# Editing a minibinder against a Trichophyton HNH nuclease domain protein

The binder covered a surface of mixed character on its target, an HNH nuclease domain-containing protein from Trichophyton. A loop and short helix near the target's N terminus lay beside several strands, presenting charged side chains, exposed backbone and small hydrophobic patches. The 78-residue minibinder met them with its helices and a long loop.

Target sequence: MTDKYRVFVATYFRQGITSDKRNRTILKYATYHWAIWIEGKKSTGPGHCFDVKEHPPFSNFPNSGGWKYECRHENLAESHGMLGRMMIGKLPKGVTVQDVDGLLQGIPLPKPNSTPVENCVSWVQAAVRVLQEKSWADDFDIDELMNHVFNESDKWYQENENLQDKPKIANYTNLPL

Starting binder: MDELRELYLEYQEKRFSKSIDEDEFKEIFKKMARRFSEEEIFLIARELDWEYLYEKDDDGSSPLDRVEFKLLYKDILK

The two are predicted to dock like this:
């Protein structure tokens, strides 16, 4: 039996940012860090995180910094920052993490000084759209999903302000978890 | 730049300690802004925040990006 991988939008506590109420007014959704997360149905914690972050330059190369995409193998049992994750779909049988990595690498990185602002939030919004185009995420309104995840992240953080509970799991689809 | 680094570390300590004395927080930042440019402060902030988060093995969290820094810089100094 081959289980399908489950596809999520995940949010993370941001050190020095999420806890400060004024940042919510200024940063809005970016009060949290946003990522795509994939795990197997039988996962006890292992999974893959897909996100973008703006990296500092190397000390010898002052122009080397900028937004970078990463796919990281991680374990939720060792997560210090994930608040929770919202399932948005399941991958078809035979579609791998590497297939998703290849798809998401094609998304343009956030542009500095853009209008509207581009960051991890706008990148995840674009990621959900390309996942929907593949039918690897369900056909919901993306803006409504993002707002729902944001409101759920507030609840997850409120319920776990000491960050000692396991990341939450929720479902935005009609599929079983 | 030793002075900027020391001021930023003092600011960072308060920011990451979850201490919410907003006036003290702003005053340390204003000291930096009186002596150093926005760009100098951003660059040290990214370097030191990234080092801090990496040392903590903090999954998923990210330092302020350039746009976020610019917004918060304006907010603190108004």

All structures and binding effects here were computed, and none was measured in a laboratory. Each round edited the current lead, initially the starting binder, and was compared with it. Edits always refer to the binder.

## The long loop and the target's strands

Round 1 made S61N and S62Q, with no predicted change in the stability of the complex. In the long loop, Gln62 reached target His33 with a hydrogen bond, but Asn61 lost the serine's bonds to the backbone of target Gln15 and Lys53. Gain and loss may have cancelled, and neither edit was kept.

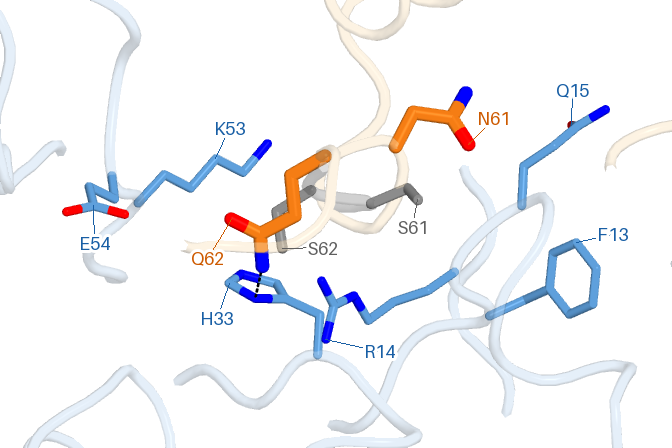
S62Q and S61N near target Arg14, Gln15, His33 and Lys53, with old side chains gray, new ones orange and target residues blue. These views use one predicted model apiece and draw its polar contacts as dashes; a bond that most other predictions lack is treated as absent in the text.

In round 2, D58L, S61N and V67E were also predicted to leave stability about the same. Leu58 settled against target Gln15, Asn61 bonded to the backbone of target Phe13 and Gln15, and Glu67 in helix 4 to that of target Asn113. The added contacts brought no evident benefit, and the lead stood.

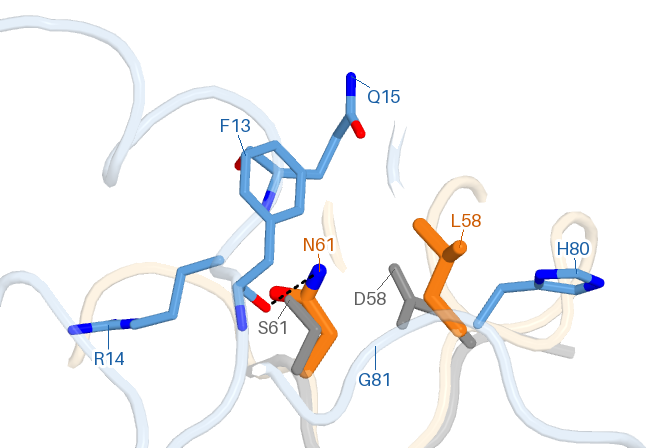
S61N and D58L beside target Phe13, Arg14, Gln15 and His80.

Round 3 combined D59F, D65E and D75N and was predicted to destabilize the complex. Phe59 removed an acid from beside target Glu74, but gave up hydrogen bonds to target Ser79, His80 and Gly81, bonding only through its own backbone. Glu65 and Asn75 packed as before. Leaving that polar site without a partner may have been the cost, and the edits were dropped.

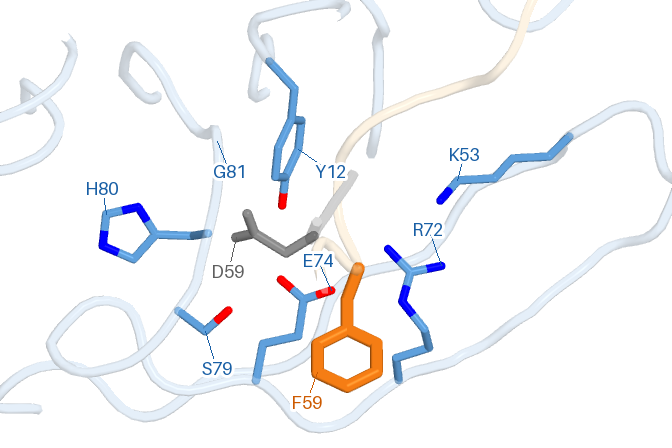
D59F among target Tyr12, Arg72, Glu74, Ser79 and His80.

D59K and G60N, in round 4, were predicted to stabilize the complex and gave a new lead. Lys59 likewise removed the like-charge pairing with target Glu74, and its backbone bonded to target Lys53. This time the polar site gained a partner: Asn60 lay against target Tyr12 and bonded to target Arg72 and the His80 backbone. The two edits probably complemented each other, though neither was tested alone.

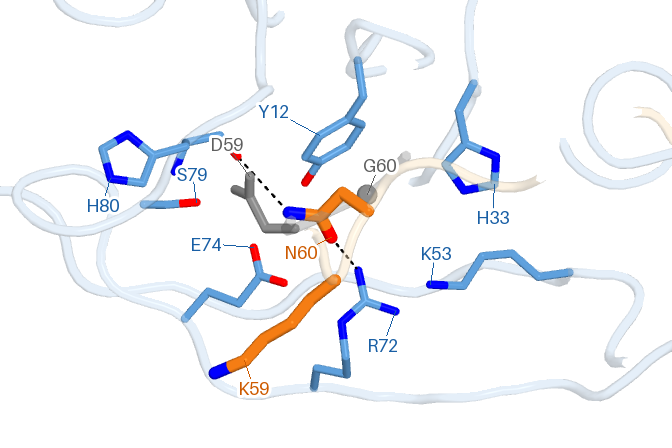
D59K and G60N with target Tyr12, Lys53, Arg72, Glu74 and His80.

## The target's N-terminal loop and helix

Round 5 brought K18R and E68Q, for no appreciable change in predicted stability. Arg18, in the loop after helix 1, reached target Phe13 and the Glu161 backbone, while Gln68 in helix 4 reduced a salt bridge with target Arg14 to a hydrogen bond. One effect may have offset the other; the lead was unchanged.

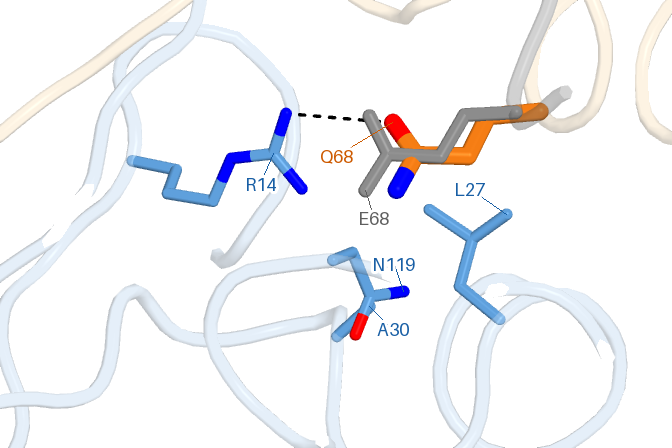
E68Q next to target Arg14 and Leu27.

The edits of round 6, E22F, S61G and D75H, were predicted to destabilize the complex and were discarded. Phe22 in helix 2 still touched target Arg22 but could not form the glutamate's salt bridge. Gly61 lost the serine's hold on target Gln15, while His75 stayed against target Ile26. Either polar loss could have contributed.

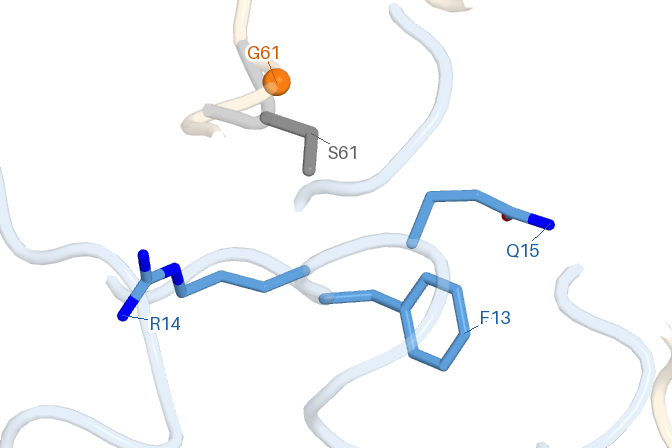
S61G beside target Phe13, Arg14 and Gln15.

Round 7 introduced K18R, F25K and S62Q, which were predicted to stabilize the complex and were all carried forward. Where the lysine had only grazed target Glu161, Arg18 bonded to its backbone and lay against target Phe13, Ser19 and Leu163. Lys25 in helix 2 paired with target Asp20, and Gln62 added a bond to the target Glu54 backbone. Longer reach plausibly helped at 18 and 62, although both edits had appeared in neutral combinations.

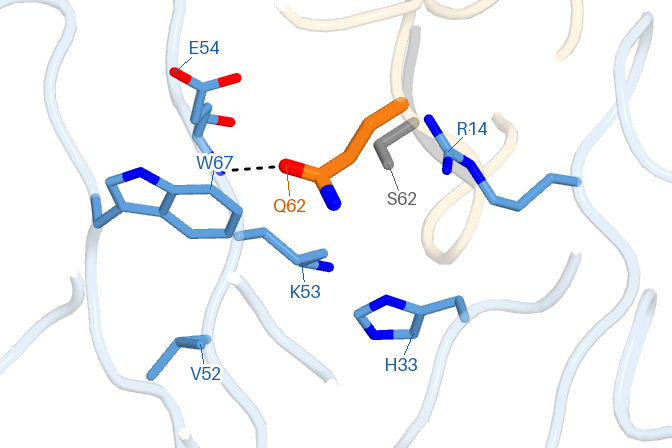
S62Q with target Arg14, His33, Lys53 and Glu54.

With L72V and I76L in round 8, predicted stability hardly moved and the lead stayed. In helix 4, Val72 kept the leucine's contact with target Leu27 but no longer reached target Asn23 or Ile26, and Leu76 had no lasting contact. The Lys25 salt bridge also vanished, suggesting that neither it nor bulk at 72 was essential.

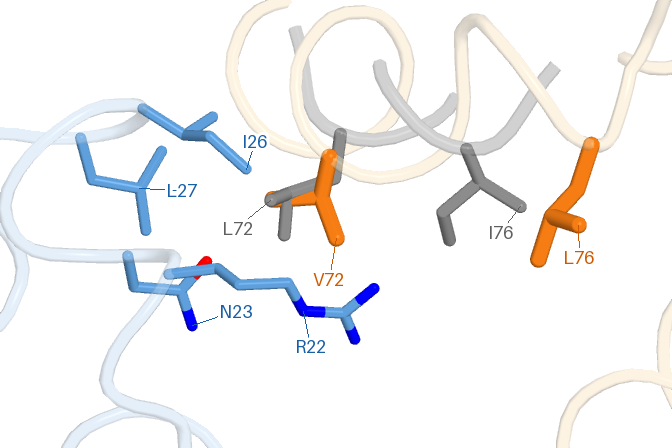
L72V and I76L facing target Arg22, Asn23, Ile26 and Leu27.

Round 9 tried R18N, L53A and K56P, which were predicted to destabilize the complex severely and were rejected. Asn18 retained only a bond to target Ser19, and Ala53 lost the leucine's packing on target Gln15. Pro56 may also have distorted helix 3, since proline lacks a backbone NH. The three effects could not be separated.

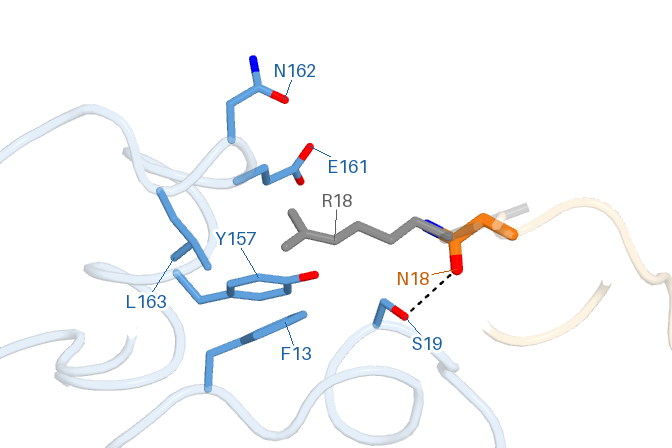
R18N near target Phe13, Ser19, Glu161 and Leu163.

In round 10, F16M, V67E and L72V were predicted to stabilize the complex, and this design became the current lead. Met16 in helix 1 stayed on target Gln15 but left Gly16. Glu67 gave up packing on target Val117, and Val72 only brushed the target helix. These thinner contacts did not explain the gain. F16M alone had not appeared in a neutral round, but it was never isolated.

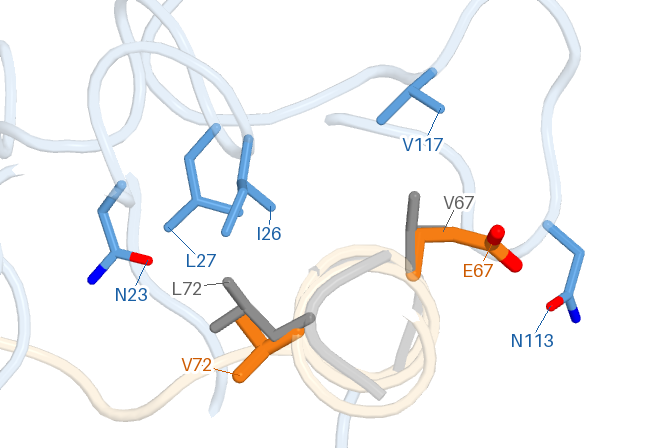
L72V and V67E with target Asn23, Ile26, Leu27, Asn113 and Val117.

## Around target Gln15 and the flanking charges

Round 11, with R15T, K59E and D75Q, was predicted to destabilize the complex and was set aside. Thr15 lost the arginine's bond to the target Gly16 backbone, and Gln75 lost a salt bridge with target Arg22. Glu59 paired with target Arg72 but put an acid back beside target Glu74. The new ion pair apparently could not cover these costs.

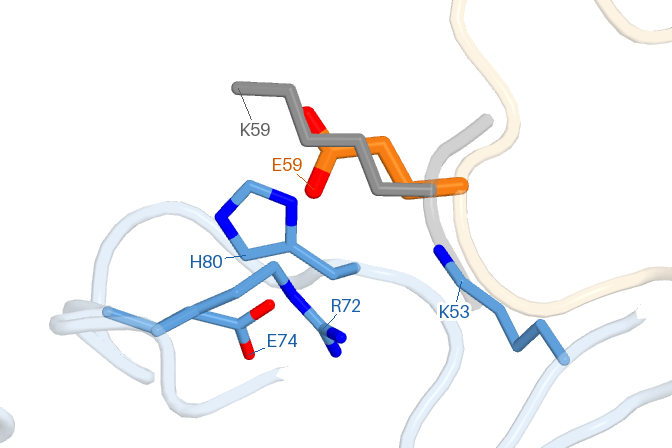
K59E near target Lys53, Arg72 and Glu74.

S17K and S61N followed in round 12, with a predicted destabilization that left the lead in place. Position 17 in helix 1 had no steady target contact before or after. Asn61 added contacts with target Phe13 and Arg14, but Asp58 lost its bond to target Gln15, and Asp75 its salt bridge. The larger residue may have displaced its neighbours in this lead.

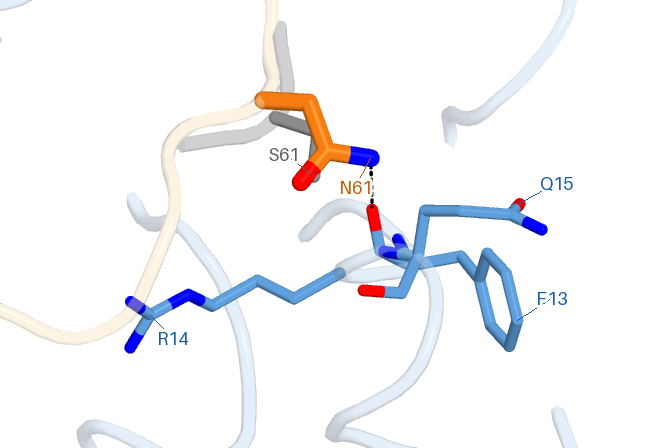
S61N against target Phe13, Arg14 and Gln15.

Round 13 paired K14V with S61N, was likewise predicted to destabilize the complex, and was not kept. Position 14 also lay away from the target. Asn61 again reached the target Phe13 backbone, while Leu53 left target Gln15 and Glu22 lost its salt bridge. The repeat cast suspicion on Asn61, though valine, a poor helix former, could have unsettled helix 1.

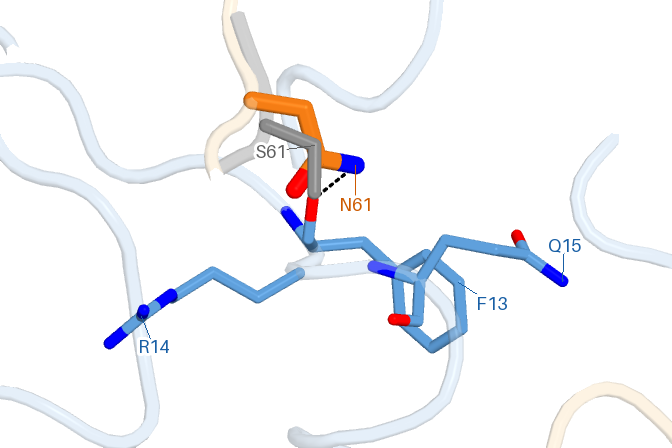
S61N alongside target Phe13, Arg14 and Gln15.

For round 14, R15I, R46E and S61F, the prediction was a large destabilization, so the lead held. Ile15 and Phe61 could not make their predecessors' side-chain hydrogen bonds to the backbone of target Gly16 and Gln15. In helix 3, Glu46 lost the arginine's salt bridge with target Glu54 and lay against target Pro56 instead. Each edit had removed a polar link.

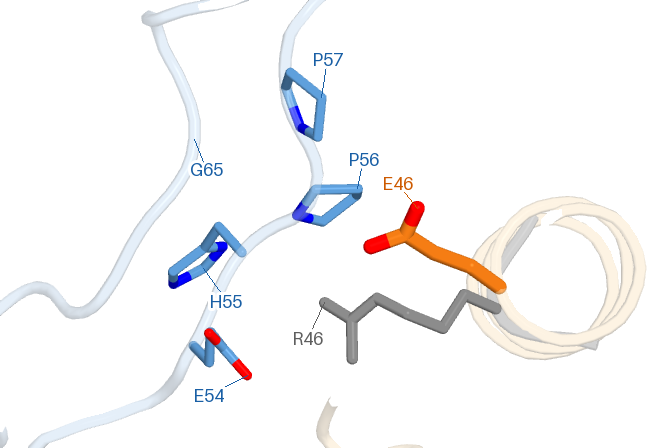
R46E near target Glu54, His55, Pro56 and Pro57.

Round 15 made R15V, R46E and V72I, which were predicted to destabilize the complex and were dropped. The links to target Gly16 backbone and Glu54 were lost again, and Ile72's renewed packing on target Ile26 and Leu27 did not compensate. The milder penalty than in round 14 was consistent with Ser61 mattering, although other residues differed too.

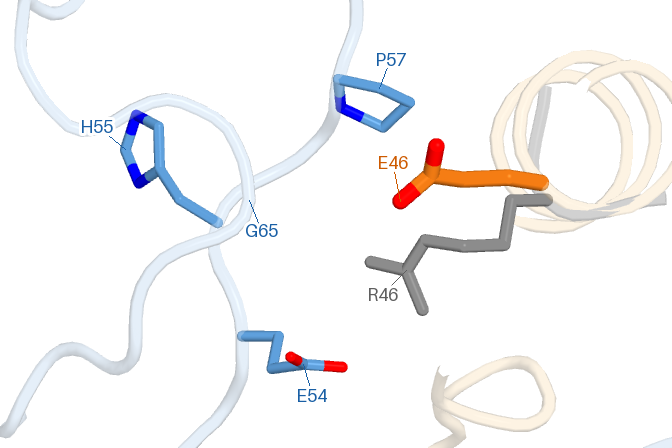
R46E beside target Glu54, His55 and Pro57.

In round 16, M16R, E22Y and S61N were predicted to destabilize the complex and were not adopted. Arg16 rested on target Gln15 as methionine had, while Tyr22 forfeited the salt bridge with target Arg22. Asn61 made its extra backbone bond, but Leu53 and Asp58 both lost hold of target Gln15, again suggesting crowding.

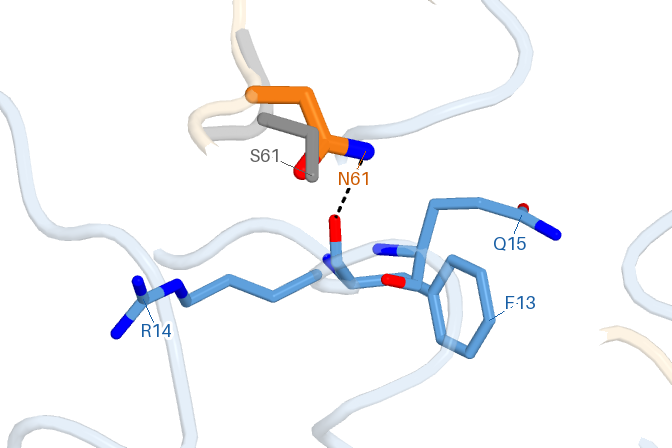
S61N with target Phe13, Arg14 and Gln15.

## The interface as a whole

The best design came from round 10 and carried F16M, K18R, F25K, D59K, G60N, S62Q, V67E and L72V. It was predicted to form a far more stable complex than the starting binder, with a confidently modelled interface.

Final binder: MDELRELYLEYQEKRMSRSIDEDEKKEIFKKMARRFSEEEIFLIARELDWEYLYEKDDKNSQPLDREEFKLVYKDILK

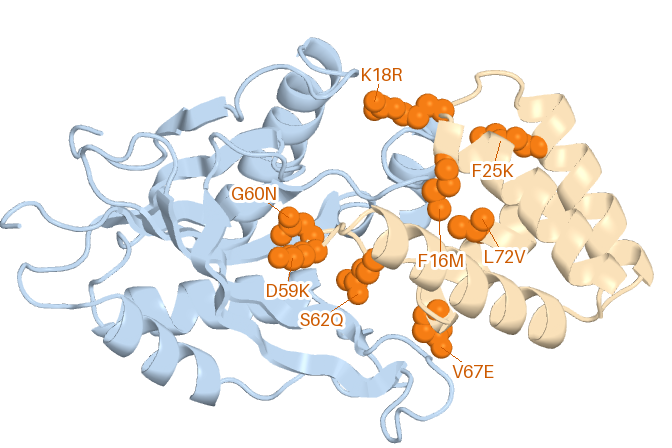
The whole final complex, with the target pale blue, the binder pale orange and side chains that differ from the start as orange spheres.

The predictions favored polar side chains that reach the target's exposed backbone: Arg15 to target Gly16, Arg18 to target Glu161, Ser61 to target Gln15 and Gln62 to target Glu54. Beside the strands they favored Lys59 with Asn60, which in the final model touched target Tyr12 and bonded to target Glu74.

They also favored complementary charges, with Glu22 and Asp75 at target Arg22, Glu68 at target Arg14, and Arg46 at target Glu54. Nonpolar packing came from Met16 and Leu53 on target Gln15, Leu64 on target Ile17, and the unedited Trp50 and Tyr54 on target Pro56 to Phe58. A small valine sufficed at 72.

Because edits always came in groups, the cautions are inferences. The predictions argued against acids at 46 or 59, aromatics at 22 or 59, short side chains at 15 or 18, and trimming Leu53 while putting proline into helix 3. Above all, they favored keeping serine at 61, where no replacement was part of an improvement, even when it made more contacts.